Q: The target is the putative glycosyltransferase EpsJ from Alcaligenaceae: MRQEPVRVSIVLPVRNGAAFLPQALDSITANWSGSDELIVVDDGSTDGTAGILDTFQSRHACVRLAAQGVGPAAARNLGLAAARGRWIAFLDHDDWWPQGRLDAHCRELARHRGAAAVMGKTRYVFEAGSDPSRCRFSEEEQAARHLFHLGASTFSRAVFERHGGFDPALRFSEDQDFFLRLRDAGCEILRVPEIGLMYRNHASNMTRHVPTRHLGLCQVLHASILRRRSGTAV

The starting minibinder is: MLPEPPIVKINEDLIELLREIRRKEGYEKMRKAVNDYVREAVEGMLLFIPDPDEVYRLGRSLKEILLKEASQ

Predicted complex (target, then binder):
């Protein structure tokens, strides 16, 4: 009969997120409107995550899904399957959004109805206990930049209907694989100047910036190069 | 002894293609194919990695591995 329109479905996968999840949730409520929805996928947490979600749900509506250690690709796909939003956004439990980012992305997507996504800038934030000397980034390079991050982006739901979601067979780089598939298909990804994601560098994720960590990216880049060369067959 | 990096795999089909280029068209043509591949990989890495010096270091490493394997 009548359908309630949903502007943005926000998909938040979490596994053992008790340390950082409250800030991620607070940043969502600072950004969302009454026409947005939050879909949390609790992927087998064994820490205080459930209690944090119980408290959040006592004050705010959200869809809460459970999985059993299926990994971030499969967890995001579960959230996508439940999503009703015209647009889709993602936020990992250990990151957060600056204020106003959803509204900025939605305005741009509404003006460009054919775009697959809009991408804001990502700012890297070093937390207490992290060692910036292990990062090879200059301070200028740590400033906010347009990099392909799910949390910095907002997508048309149609892009997932046309191009699929995340590949659960990938142990690493499932998000990078997705962006490369969209780029290789010729999808339009708009850029906006606003920061779309505050990316947290903390002790448990500092290895992401070690060179050997990026070798999973090399595998998905190889697949991308083969796709692009096959599509331009000589 | 430290464990291997999490994902370090050279696609065997790529290596065999480069060896075929070397056999049929010579070393310099194979070297050019490696350089073209690495350029595309570096362009992709720059979409995700904030430190360009790290990207170019990874690209140089990839080039060295491919030239070594394709020359065997």

Where do they meet?

A: The binder, numbered 1 to 72, lies against target helices bearing hydrophobic F179, L180, L217, L221 and I225, histidines H214 and H222, and positive R228 and R229. A target loop adds L147 and F148. All structures and outcomes here are computed, with no experimental check.

Q: Binder N11 rests on target H222, while L17 has no stable contact. Does binding get better or worse with N11L+L17E?

A: Better, by prediction, so this mutant becomes the template. The binder shifts: L11 and L14 lie off H222, I10 meets Q219 and H222, and E17 forms a salt bridge with R229. That charge pair may help, though neither swap is tested alone.

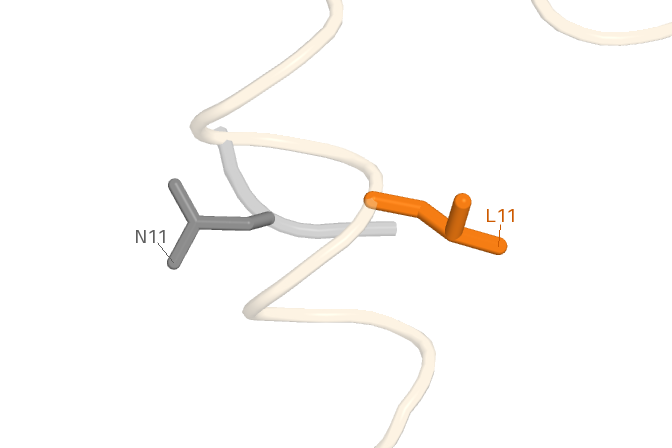
N11L, with the old binder overlaid on the new pose and no target residue in range; close-ups show old side chains gray, new ones orange and target residues blue. These views use one predicted model apiece and draw its polar contacts as dashes; only those that persist from model to model count as bonds in the text.

Q: L46 grazes target L147, and F48 nestles among F148, Q176, F179, L180 and L217. Could L46A+F48Y boost binding?

A: No, predicted binding falls sharply, and no reliable pose emerges. Tyrosine's hydroxyl may suit this mostly hydrophobic pocket poorly, though L46A could contribute.

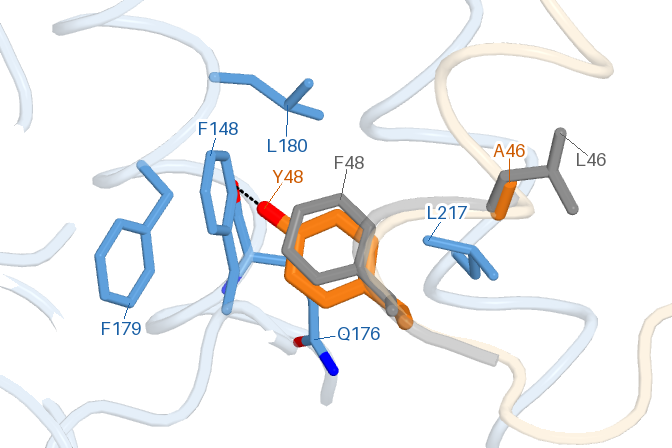
L46A+F48Y, with target F148, Q176, F179, L180 and L217.

Q: P6 makes no lasting contact. What does P6E do to affinity?

A: Predicted affinity holds about steady, and the template stays. E6 only brushes target Q219, probably too lightly to matter.

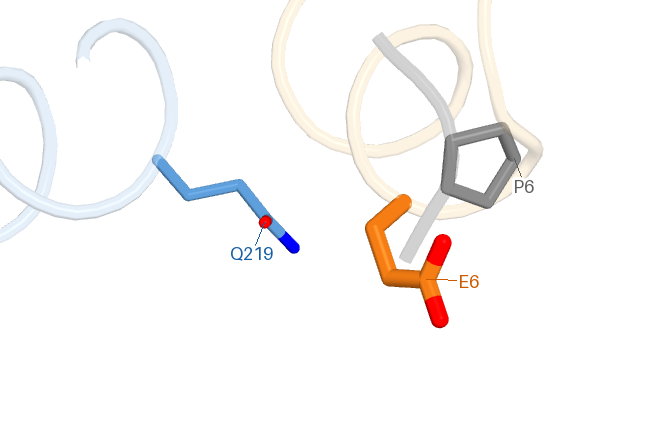
P6E, with target Q219.

Q: M1 is free of the target. L47 touches F148 and R183 and hydrogen-bonds to F148, backbone to backbone. Does M1Q+L47W keep, gain or lose binding?

A: It is predicted to lose a great deal. Q1 stays free, and W47 keeps leucine's contacts while adding F179. The contacts don't explain the loss, though tryptophan may be too bulky.

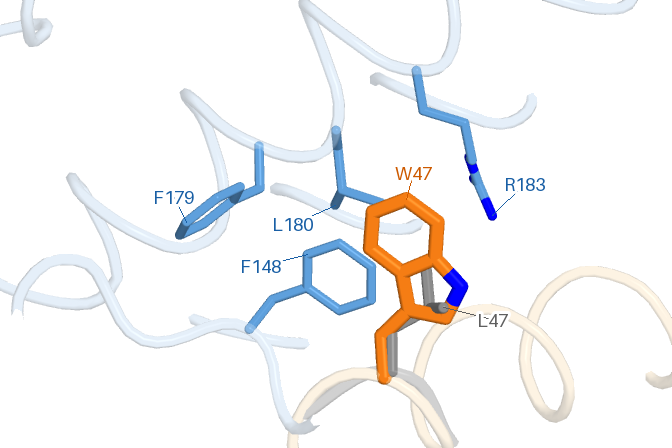
L47W, with target F148, F179, L180 and R183.

Q: A41 skims target L221 and I225, and D51 sits against the similarly negative E141. What is the expected effect of A41Y+D51R?

A: It is expected to diminish binding. Y41 reaches C218 and L221. R51 pairs with E141 and hydrogen-bonds to R136's backbone, but nears that arginine's positive charge, while L47 loses R183. Repulsion or crowding may outweigh the gains.

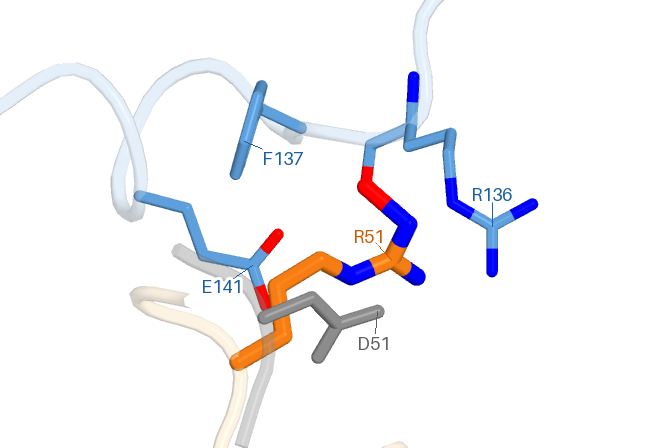
D51R, with target R136, F137 and E141.

Q: E12 has no regular partner, and A41 still skims L221 and I225. How does E12S+A41V affect binding strength?

A: Predicted strength increases, making this the template. Contacts hardly change, so the cause is unclear. Valine may fit this hydrophobic spot more snugly, or S12 may act indirectly.

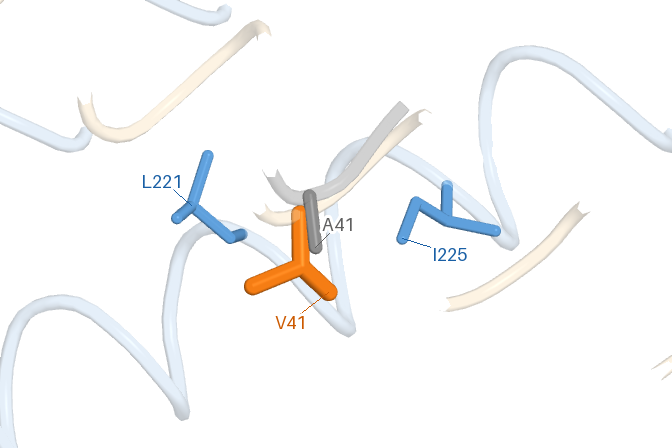
A41V, with target L221 and I225.

Q: Y37 hydrogen-bonds to target H222 and leans on both H222 and I225. Is binding better or worse with Y37E?

A: Much worse, the prediction says. E37 keeps a hydrogen bond to H222 and gains a salt bridge with R229, but no longer packs against H222 or I225. This lone swap suggests that charge cannot replace the ring's broad surface.

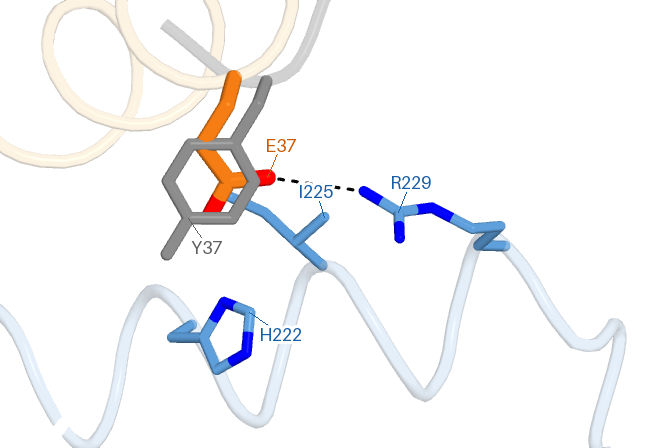
Y37E, with target H222, I225 and R229.

Q: E40 lies on target I225 and pairs with R228, while F48 fills its pocket. Could E40V+F48W strengthen binding?

A: No, computed binding drops steeply, leaving the pose uncertain. Valine cannot form the salt bridge, and tryptophan may overfill the pocket. Either could be responsible.

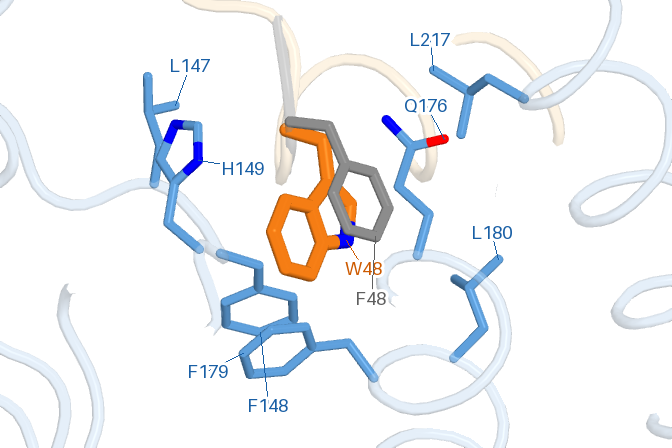
F48W overlaid on the earlier pose, with target L147, F148, Q176, F179, L180 and L217.

Q: In the current template, P6 rests on target Q219. What does P6E do here?

A: It raises predicted affinity and is carried forward. E6, P3 and I10 all settle against L215, and L11 meets H222, while I10 leaves H222 and I49 leaves H214. The same swap was neutral earlier, so its value seems to depend on how the first helix sits.

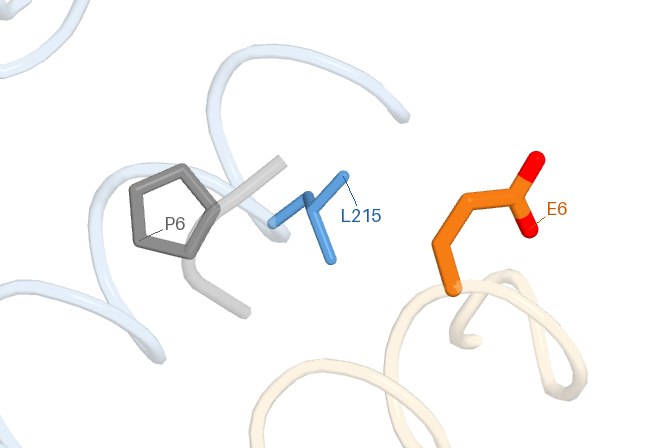
P6E, with target L215 and the old binder overlaid on the new pose.

Q: D36 has no stable contact. E40 touches target I225 and now pairs with both R228 and R229. Does D36Q+E40W keep, gain or lose binding?

A: A heavy loss is predicted. Q36 stays free. W40 touches the same residues without the salt bridges, and P3, E6 and I10 leave L215. E17 pairs with R229 instead, apparently without making up for the lost acid.

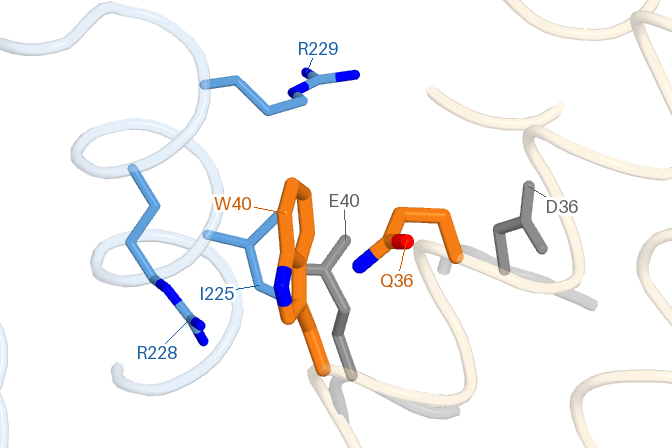
D36Q+E40W, with target I225, R228 and R229.

Q: I7 lies against target L215 and C218, and I49 against L217. What should we expect from I7H+I49V?

A: Greatly diminished binding is expected. H7 keeps only L215, which P3, E6 and I10 leave, and V49 trades L217 for H214. A more polar residue and a shorter one may each loosen the hydrophobic fit.

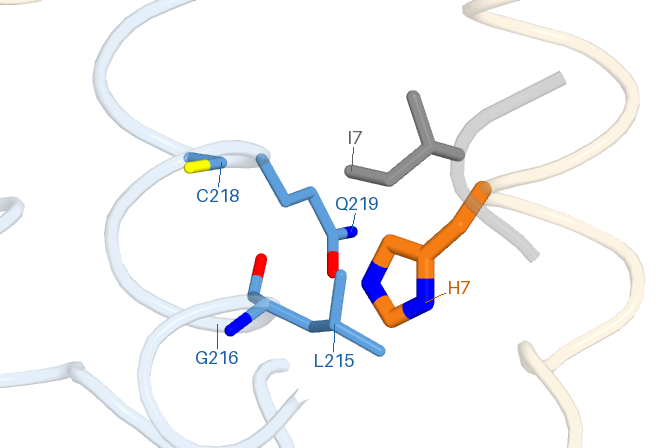
I7H, with target L215, G216, C218 and Q219.

Q: P3 touches target L215, and G44 just reaches L221. What is the impact of P3M+G44F?

A: Predicted strength decreases sharply, and the binder cannot be placed reliably. There may be no room for a ring where glycine faces the target helix, though losing proline's rigidity could also matter.

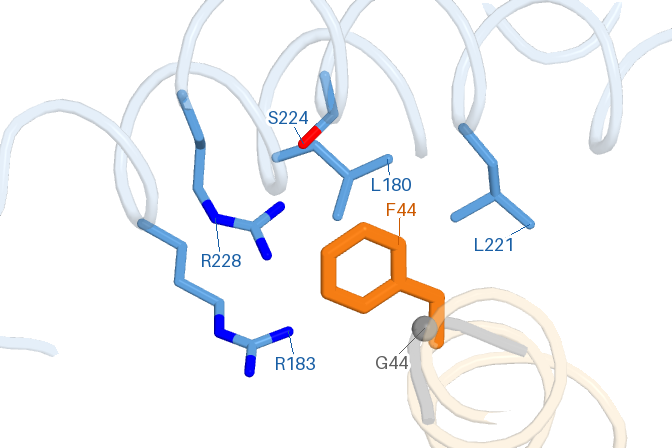
G44F, with target L180, R183, L221, S224 and R228.

Q: E6 rests on target L215, and L46 grazes L147. Is E6P+L46D better or worse for binding?

A: Worse, as modelled. P6 and D46 keep those contacts, but P3 loses L215 and M45 loses L217. Restoring proline probably undoes the earlier gain, and an acid may sit poorly beside L147.

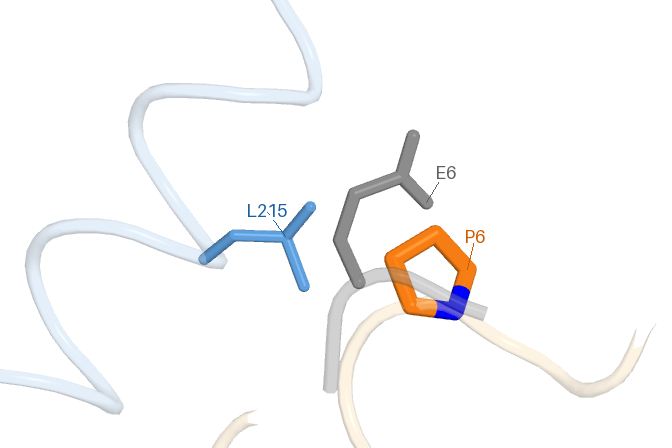
E6P, with target L215.

Q: E40 bridges target R228 and R229, and L58 lies on H214. Could E40D+L58Q boost binding?

A: No, it is predicted to reduce binding. D40 keeps I225 but loses both salt bridges, probably because aspartate is too short, although E17 picks up R229. Q58 hydrogen-bonds to H214, while E54 loses its own bond there.

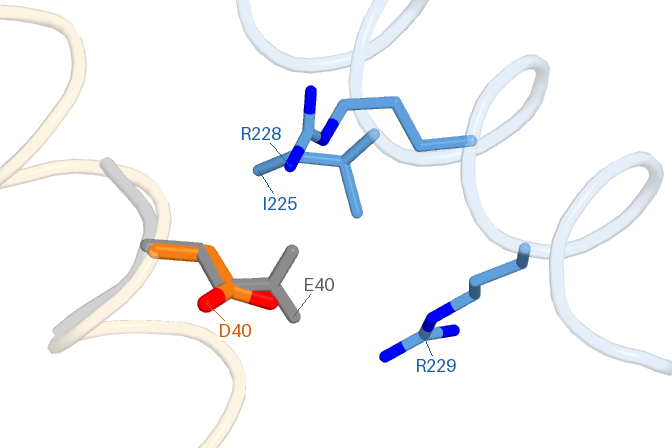
E40D, with target I225, R228 and R229.

Q: E40 holds those arginines, and M45 touches target L217. What does E40R+M45K do to affinity?

A: It lowers predicted affinity drastically, with no dependable pose. R40 would face like charges, and K45 would bring a charge onto hydrophobic surface. Both are plausible causes.

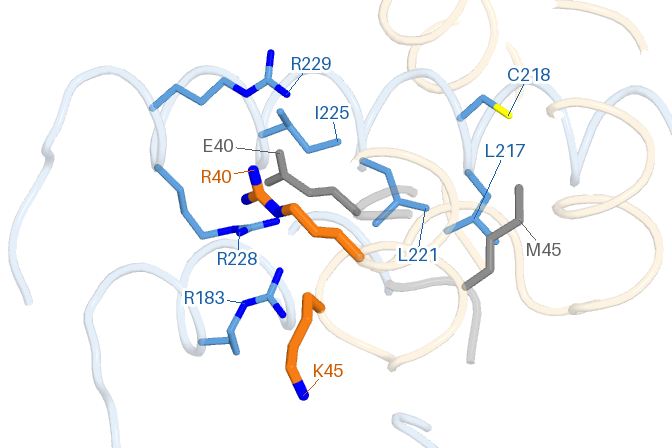
E40R+M45K overlaid on the earlier pose, with target R183, L217, C218, L221, I225, R228 and R229.

Q: E64 has no steady partner on the target. Does E64K keep, gain or lose binding?

A: It is predicted to keep it, and the template stands. K64 also stays clear of the target, which probably explains why reversing the charge matters so little.

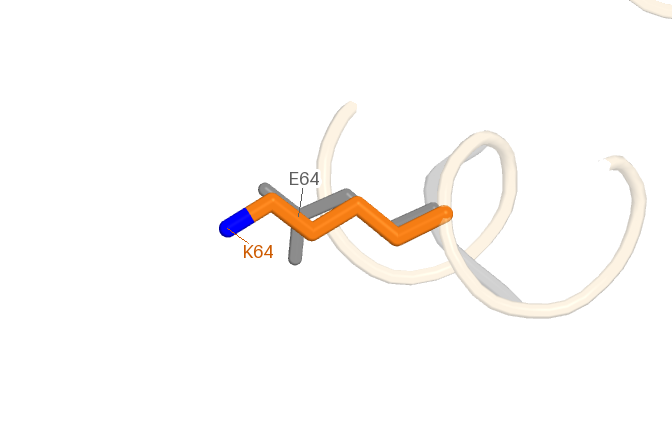
E64K, with no target residue in range.

Q: Which design comes out best?

A: The template carrying P6E+N11L+E12S+L17E+A41V, which has a confidently modelled interface and far better predicted binding than the start: MLPEPEIVKILSDLIEELREIRRKEGYEKMRKAVNDYVREVVEGMLLFIPDPDEVYRLGRSLKEILLKEASQ

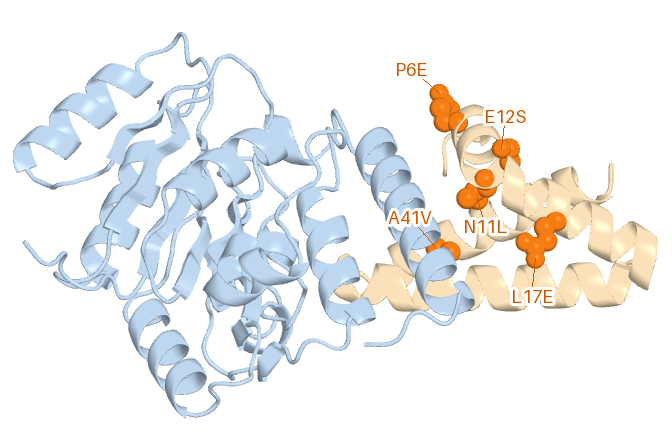
The final complex, with the target pale blue, the binder pale orange and changed side chains as orange spheres.

Q: What does this target want from a binder?

A: The predictions favor an aromatic ring at binder position 37, against target H222 and I225, and glutamate at 40, long enough to reach R228 and R229. They favor phenylalanine at 48 in the pocket around F179 and L180, leucine at 47 with its backbone bonded to F148, and hydrophobic M45 and I49 on L217. In the best design, P3, E6, I7 and I10 gather around target L215, while E54 and L58 meet H214.

They disfavor bulky rings at binder positions 41, 44 and 47, a larger ring at 48, a positive charge at 40 or 45, and a shorter acid at 40. Those warnings come from paired swaps, so individual blame is uncertain. Extra contacts or a new salt bridge do not by themselves ensure better predicted binding.